# Computational redesign of a minibinder against a saccharopine dehydrogenase NADP binding domain-containing protein

## The starting design and its predicted seat

The target was a saccharopine dehydrogenase NADP binding domain-containing protein from Hyphomicrobiales, possibly one domain of a longer chain. The binder was a 92-residue minibinder. Every structure and every statement about binding below comes from computation; nothing was measured in the laboratory.

Target sequence: MSAQLRLLVVGGYGTFGSRTIGLLKDEPRLHIIVAGRSHGKAETFCAAQEAAAVLQPAAFDRAATGRR

Starting design: MKPTAELREIRKSPDGSKIEERYIFPEIGIEFWLIIDKSSPDIIRLFFDDGGNFDSEKSLERQRRFAKEYPDELEEYAELIAEIVLKAMKNL

The two are predicted to dock like this:
Amino acid sequence: MSAQLRLLVVGGYGTFGSRTIGLLKDEPRLHIIVAGRSHGKAETFCAAQEAAAVLQPAAFDRAATGRR
Amino acid sequence: MKPTAELREIRKSPDGSKIEERYIFPEIGIEFWLIIDKSSPDIIRLFFDDGGNFDSEKSLERQRRFAKEYPDELEEYAELIAEIVLKAMKNL
């Protein structure tokens, strides 16, 4: 595990989230958690990326991630 | 149009460990939250919100429609968001 800083992106495979991650993924100090309602979509997104950062898919619902 | 991000709200926890910043893109009415929480393993959190429904099917659909209609502007908005996140990282 080389990541120094965890970044959670809720909506991370969505339109704005995916583009934002695309701009941040060259930072090797980041561990980016790509989150949304579908683990499968998050997994597909992460697998398609060439990244220096660690990309990790996650499935979250609204209550579990903190903001309501 | 030229995208802008306006910081509309800052909330700070009493012990200083958590800062919540709400940004809006006023031209398109889309909001996002940047949360910096040193007491959490997910120290920086980014939530895309369209009036309280982050990561909802409605929010995702609105974002997809925007991207279809304004693909060049989408890239400019993503650059603003990424810049905000990178500044937060430098200030940790």

In the predicted complex, strand 4 of the binder lay beside a target strand, with backbone hydrogen bonds from binder I44 to target L8 and from binder L46 to target L8 and V10. Binder helix 2 covered the target's helical surface, where L74, Y77 and I81 met F16, and A82, V85 and L86 met L24. Target F16 was the busiest hydrophobic point, also touched by binder F25, I28, I30, F48 and F66. Around this greasy center the target showed several arginines. Binder D42 formed a salt bridge with target R6, binder E20 formed one with target R67, and binder D55 held target R37.

Each mutant below carried several mutations at once, so each outcome belongs to the set. The working design was the best design so far, and it began as the starting design.

## L46S, F47E, F48M

All three mutations fell on strand 4. Binder L46 packed on target V9 and shared backbone hydrogen bonds with L8 and V10, F47 packed on V10 and R67, and F48 packed on V9, F16 and G17. Relative to the working design, this mutant was predicted to disfavor complex formation strongly, and it was not carried forward. S46 made only slight contact with target V10 and F60, E47 had no lasting contact, and M48 kept only V10. The binder also moved, and D42 lost its salt bridge with target R6. Small polar serine and charged glutamate probably suit this hydrophobic strand poorly, though the three effects cannot be separated.

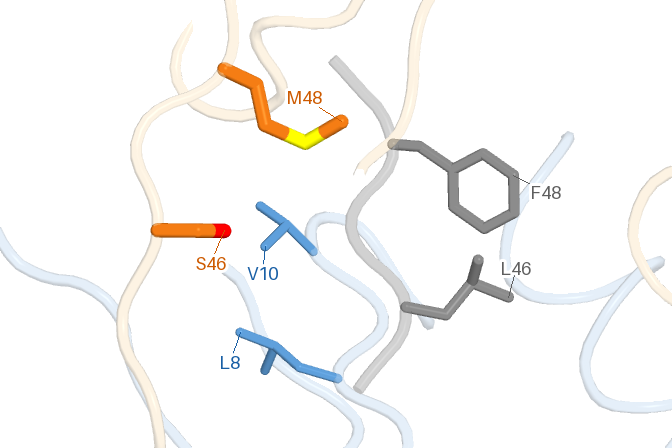
Close-up of L46S and F48M near target L8 and V10, with old side chains gray, new ones orange, target residues blue, and the old binder laid onto the new pose. In every panel, a dashed line is a polar contact in that particular model; the text counts only contacts that most of the models share.

## E20L, E21Q, G52L

Binder E20, on strand 2, formed a salt bridge with target R67. Its neighbor E21 had no steady contact, and G52, in the loop after strand 4, made a backbone hydrogen bond to target R62. The consequences computed for this mutant were small: predicted binding held about level, and the working design stayed as it was. None of the three new residues had a steady target contact. D42 lost its contacts with target R6 and L8, and F25 left F16, while I43 gained R6 and M89 gained L7. The E20 salt bridge therefore looked dispensable in this setting, perhaps because the hydrophobic contacts carried more of the binding.

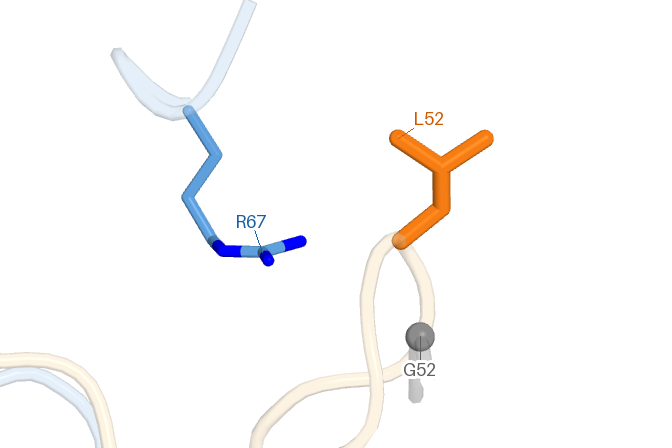
Close-up of G52L near target R67, with the old binder laid onto the new pose.

## D42P, D55P, L74I

In the working design, loop residue D42 paired with target R6 and packed on L8. At the start of helix 1, D55 packed on target G36 and bonded R37 through both its backbone and its side chain. On helix 2, L74 packed on target T15, F16 and R19. With these mutations the binder was predicted to grip the target about the same, so they were not adopted. P42 only grazed target L5 and R6, and P55 kept just the backbone hydrogen bond to R37. I74 held all three of its predecessor's contacts, as might be expected of a side chain so close to leucine in size and polarity.

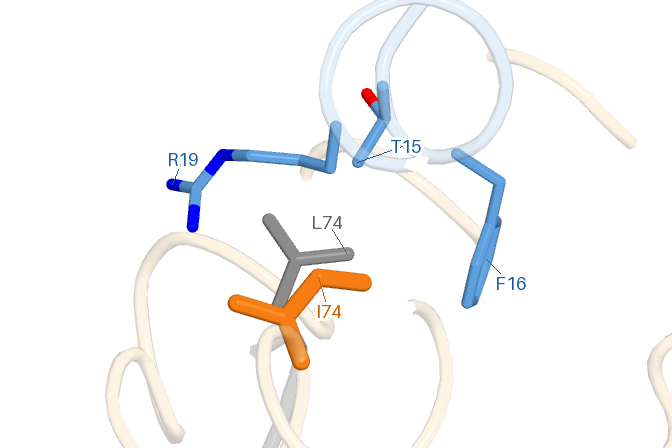
Close-up of L74I near target T15, F16 and R19.

## R45K, F47Y, Q63A

Binder R45 packed on target L8 and F47 on V10 and R67, both from strand 4. On helix 1, Q63 packed on T15 and F16, and its side chain bonded the backbone of F16. Predicted affinity turned out essentially unchanged, and the working design stood. K45 still packed on target L8, Y47 kept V10 and R67 and added F60, and A63 kept only T15. Elsewhere D42 lost R6 and L8, while P41 and I43 gained R6. The two strand changes were mild, since lysine keeps arginine's positive charge and tyrosine keeps an aromatic ring, which may be why their contacts survived.

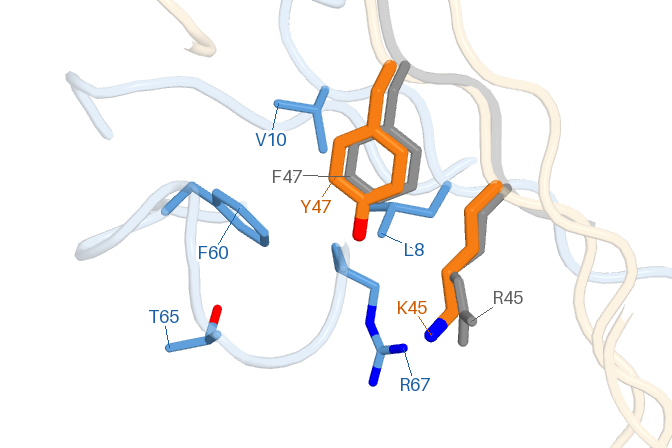
Close-up of R45K and F47Y near target L8, V10, F60, T65 and R67.

## G52F, A67G, E75Q

G52 made its backbone hydrogen bond to target R62. A67 on helix 1 brushed target T15, and E75 on helix 2 brushed R19. As a set, these mutations seemed to help binding in the predictions, by a plain margin, and the mutant became the working design. F52 now packed on target R68, G67 still only brushed T15, and Q75 formed a hydrogen bond with R19. I43 gained R6, whereas F25 lost F16, D42 lost L8 and Q63 lost T15. An aromatic ring can pack well against an arginine side chain, so F52 may have contributed, but the three mutations were not tested apart.

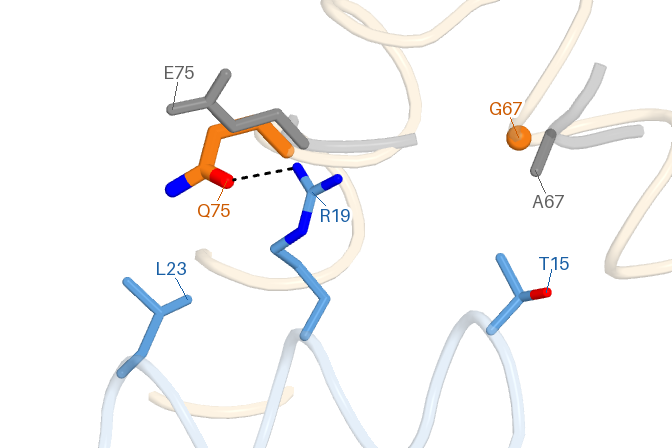
Close-up of A67G and E75Q near target T15, R19 and L23.

## F54P, L74A, M89R

In the new working design, F54, beside helix 1, packed on target F60. L74 packed on T15, F16 and R19, and M89, near the end of helix 2, packed on L5 and L30. Relative to that design, this mutant was predicted to favor complex formation, again plainly, and it was carried forward. P54 had no steady contact, A74 kept only target R19, and R89 kept only L5. F47 gained target F60 and I81 gained F16, while I28 lost F16 and D55 lost G36. The mutated positions touched less of the target than before, so the contacts do not explain the gain.

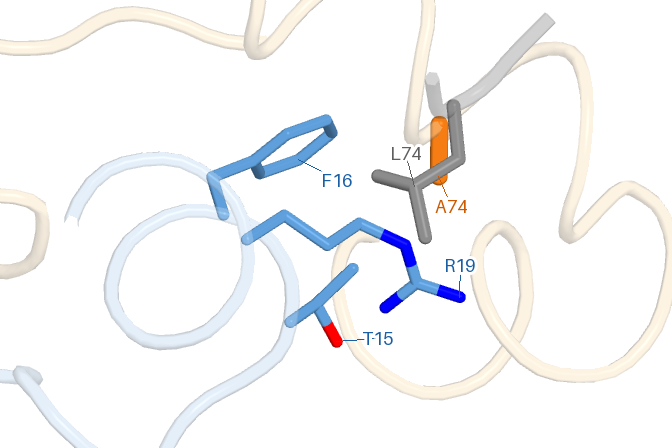
Close-up of L74A near target T15, F16 and R19.

## R11K, D50R, I81K

Binder R11 on strand 1 sat near target R68, an unhelpful pairing of like charges. D50 made a backbone hydrogen bond to target R62, and I81 on helix 2 packed on F16 and T20. Binding was computed to worsen greatly, and the working design was kept. The model did not place this mutant reliably on the target, so no new contacts can be described. Putting a charged lysine where isoleucine had met target F16 is a likely part of the problem.

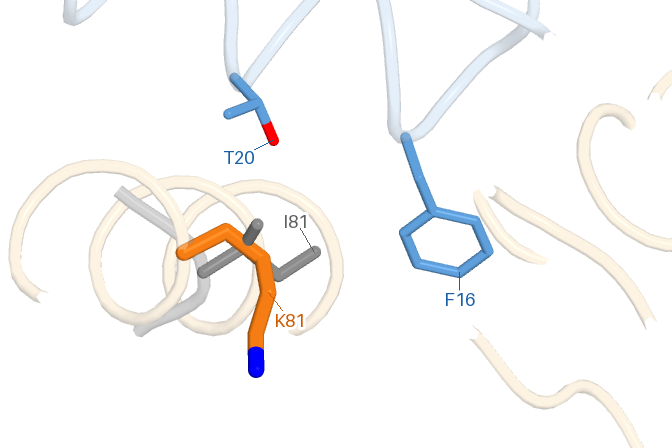
Close-up of I81K near target F16 and T20.

## R45W, F52P, E79R

R45 packed on target L8, F52 now only skimmed R62, and E79 on helix 2 packed on L23. With these mutations the binder was predicted to grip the target worse, and they were dropped. W45 kept target L8 and added F60, but P52 touched nothing steadily and R79 merely skimmed L23. The wider reach of tryptophan did not make up for the rest; the weakened contact with L23 may have contributed.

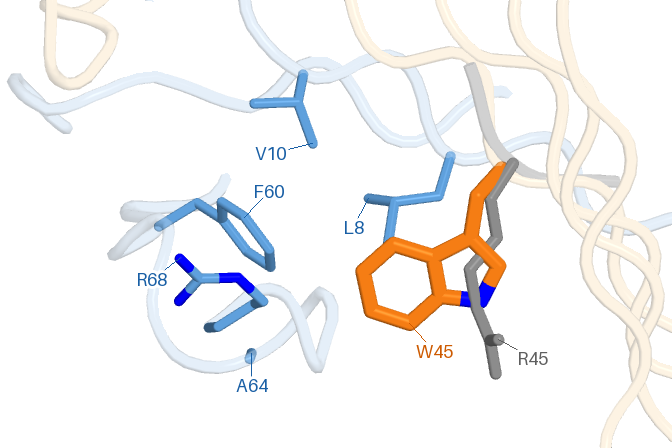
Close-up of R45W near target L8, V10, F60, A64 and R68.

## K18F, A74F, A78L

K18 on strand 2 had no steady target contact, while A74 and A78 on helix 2 both packed on target R19. Predicted affinity turned out far lower, and the working design did not change. F18 remained without contact. F74 reached target T15, F16 and R19, and L78 reached R19, T20 and L23, yet the binder shifted. On strand 4, L46 lost V9 and F48 lost its backbone hydrogen bonds with V10. The larger side chains on helix 2 were probably too bulky for the space there, gaining local contacts at the strand's expense.

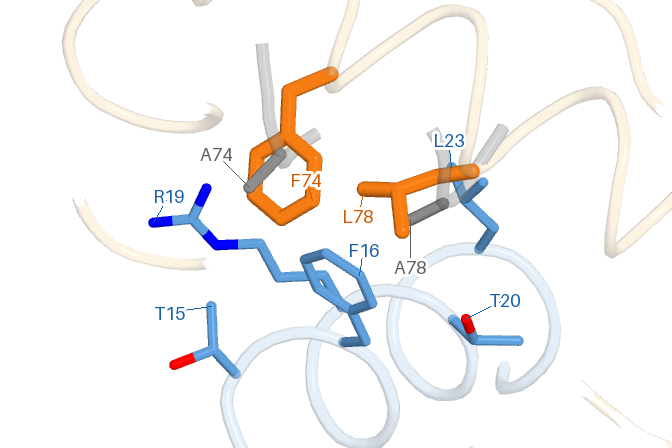
Close-up of A74F and A78L near target T15, F16, R19, T20 and L23.

## K18E, I35V, F48L

K18 again had no steady contact, and I35 on strand 3 just reached target R68. F48 packed on V9, F16 and G17 and shared backbone hydrogen bonds with V10. In the predictions these mutations seemed not to matter for binding, and they were not adopted. E18 lightly touched target R67, and V35 touched nothing steadily. L48 kept F16 and the backbone bonds with V10 but lost V9 and G17. Leucine is smaller than phenylalanine but still hydrophobic, which may be why it served here.

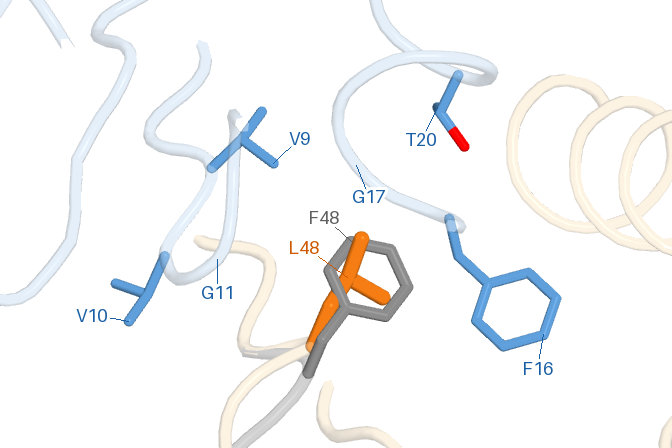
Close-up of F48L near target V9, V10, G11, F16, G17 and T20.

## D42N, F52R, Y77F

D42 held target R6 through both a salt bridge and backbone hydrogen bonds, F52 skimmed R62, and Y77 on helix 2 packed on F16. Relative to the working design, this mutant was predicted to disfavor complex formation strongly, and it was set aside. N42 kept the backbone bonds and packed on target L5 but lost the salt bridge. R52 only skimmed R68, and F77 still packed on F16. Losing the salt bridge is a weak explanation alone, because the earlier mutant with D42P had held level without it. Another positive charge at position 52, close to target R68, may have added repulsion.

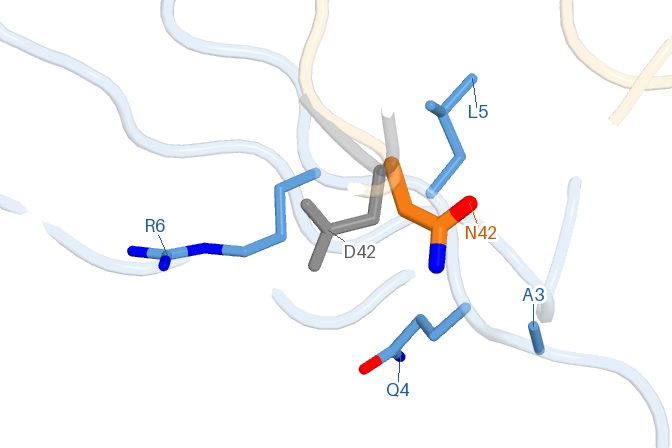
Close-up of D42N near target A3, Q4, L5 and R6.

## I36L, R45M, G51P

I36 on strand 3 had no steady contact, R45 packed on target L8, and loop residue G51 brushed R62. Binding was computed to worsen greatly, so the working design remained. L36 and P51 had no steady contact, and M45 stayed on target L8. N53 and P54 gained hydrogen bonds to R37, but D42 lost its salt bridge with R6, F47 lost F60 and F48 lost V9. These mixed changes do not show which mutation was responsible.

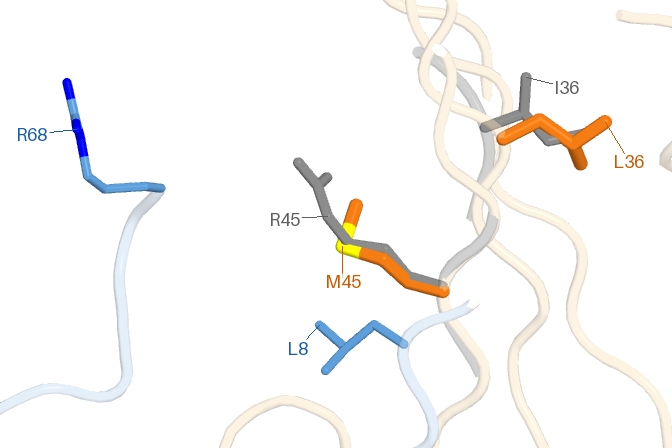
Close-up of I36L and R45M near target L8 and R68.

## R45Y, A78K, R89L

R45 packed on target L8, A78 on R19, and R89 on L5. With these mutations the binder was predicted to grip the target far worse, and none was kept. The model again gave no trustworthy placement, leaving no contacts to compare. One plausible cause is charge: A78K put a positive lysine where alanine had sat against the target's positive R19.

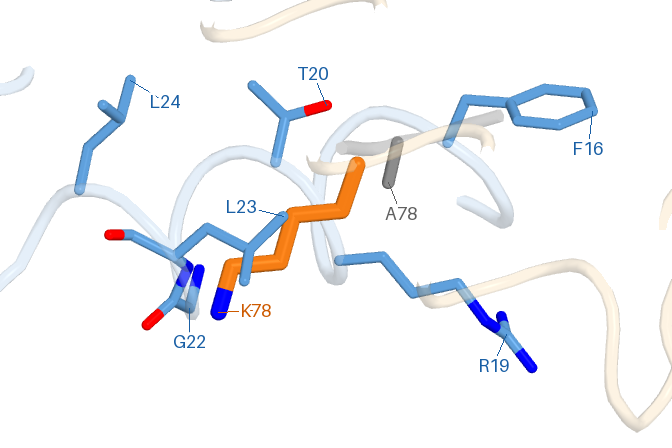
Close-up of A78K near target F16, R19, T20, G22, L23 and L24, with the variant laid onto the earlier design's pose.

## R45W, Q75Y, R89Q

R45 and R89 packed on target L8 and L5, and Q75 now just skimmed R19 and L23. Predicted affinity turned out much lower, and the working design was retained. W45 stayed on target L8, Y75 packed on R19, and Q89 stayed on L5. The only loss elsewhere was the D42 salt bridge with R6, which seems too little to explain so large a drop.

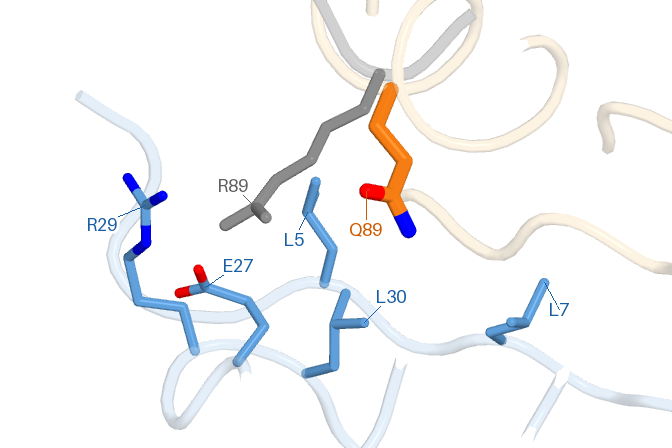
Close-up of R89Q near target L5, L7, E27, R29 and L30.

## I43G, F52D, A82F

Loop residue I43 packed on target R6, F52 skimmed R62, and A82 on helix 2 packed on L23 and L24. In the predictions this set seemed to hurt binding badly, and it was rejected. G43 had no steady contact, D52 lightly touched target R37, F60 and R62, and F82 kept L23 and L24. Next to the new glycine, D42 and I44 lost their backbone hydrogen bonds with R6, and I44 also lost L5. Glycine has no side chain to pack, which may have loosened this edge.

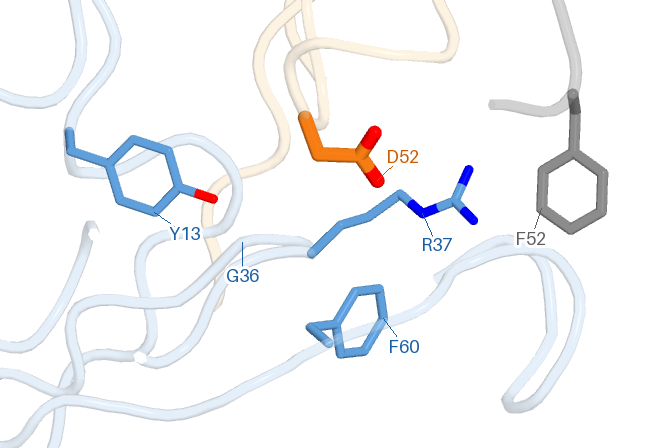
Close-up of F52D near target Y13, G36, R37 and F60, with the old binder laid onto the new pose.

## I44M, G51P, E79L

I44 on strand 4 packed on target L5 and L7 and shared backbone hydrogen bonds with R6 and L8. G51 brushed R62, and E79 packed on L23. Relative to the working design, this mutant was predicted to disfavor complex formation, and it was not adopted. M44 kept every one of those contacts, P51 brushed R67, and L79 still packed on L23. Only V85 lost a contact, with L7, so the contacts leave the decline largely unexplained.

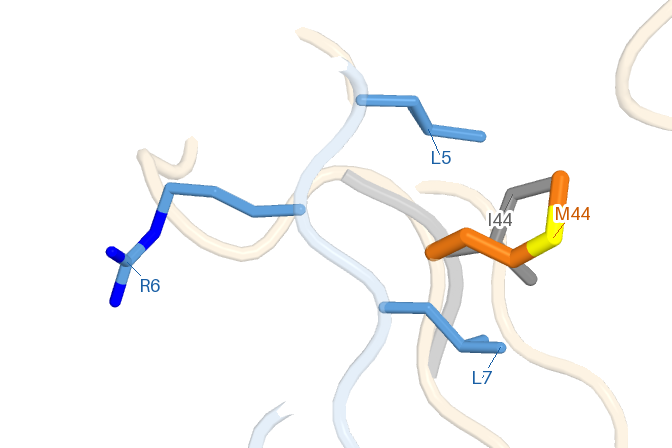
Close-up of I44M near target L5, R6 and L7.

## F25M, I43V, Q75E

F25 on strand 2 had no steady contact in the working design, I43 packed on target R6, and Q75 skimmed R19 and L23. Q75E restored the starting residue. Binding was computed to improve plainly, and the mutant became the working design. M25 still had no steady contact, E75 skimmed the same two residues, and V43 packed on target L5. I28 regained F16, D42 regained L8, and the R45 side chain bonded the backbone of R68, although D42 and I44 lost backbone hydrogen bonds with R6. Valine's small hydrophobic side chain may suit L5, but its share of the gain is unknown.

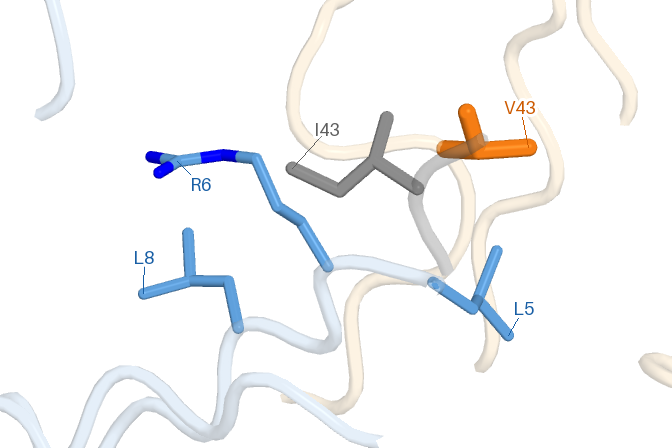
Close-up of I43V near target L5, R6 and L8.

## The final design

The best design was the one carrying F25M, I43V, G52F, F54P, A67G, L74A and M89R relative to the start, and it was predicted to bind far better than the starting design.

Final design: MKPTAELREIRKSPDGSKIEERYIMPEIGIEFWLIIDKSSPDVIRLFFDDGFNPDSEKSLERQRRFGKEYPDEAEEYAELIAEIVLKARKNL

Its modelled interface kept strand 4 beside target L8 and V10 and helix 2 over F16, L23 and L24. R89 now formed a salt bridge with target E27, E57 formed one with R37, and D42 still paired with R6.

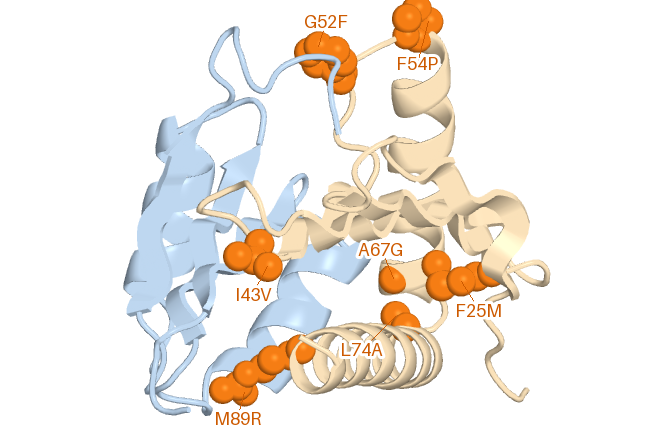
The whole final complex, with the target pale blue, the binder pale orange, and the side chains that differ from the start shown as orange spheres.

## What this target wants from a binder

The predictions favor a hydrophobic strand 4. Positions 44, 46 and 48 face target L5, L7, V9 and F16, and the backbone bonds to L8 and V10 accompany them. Leucine was tolerated at 48, while the set that put serine at 46 and glutamate at 47 fared far worse. Position 43 appears to want a modest hydrophobic side chain: valine came with a gain, glycine with a large loss.

On helix 2, the predictions favor small residues at 74 and 78 beside target R19; sets with phenylalanine at 74 and leucine or lysine at 78 lost heavily. Position 81 should probably stay hydrophobic against F16. Glutamate at 79 is the safer choice, since both sets that replaced it declined.

Charge needs care on a target this rich in arginine. Acidic residues at 42 and 57 can pair with R6 and R37, though the pairing at 42 was not essential in every set. Arginine at 89 can meet target E27, and both sets that removed it fell sharply. At 45, lysine was tolerated, but sets with tryptophan, tyrosine or methionine declined. At 52, phenylalanine came with a gain, while proline, arginine and aspartate each appeared in losing sets. Proline at 51 did so twice and is best avoided. Because mutations were always tested together, these single-position lessons remain tentative.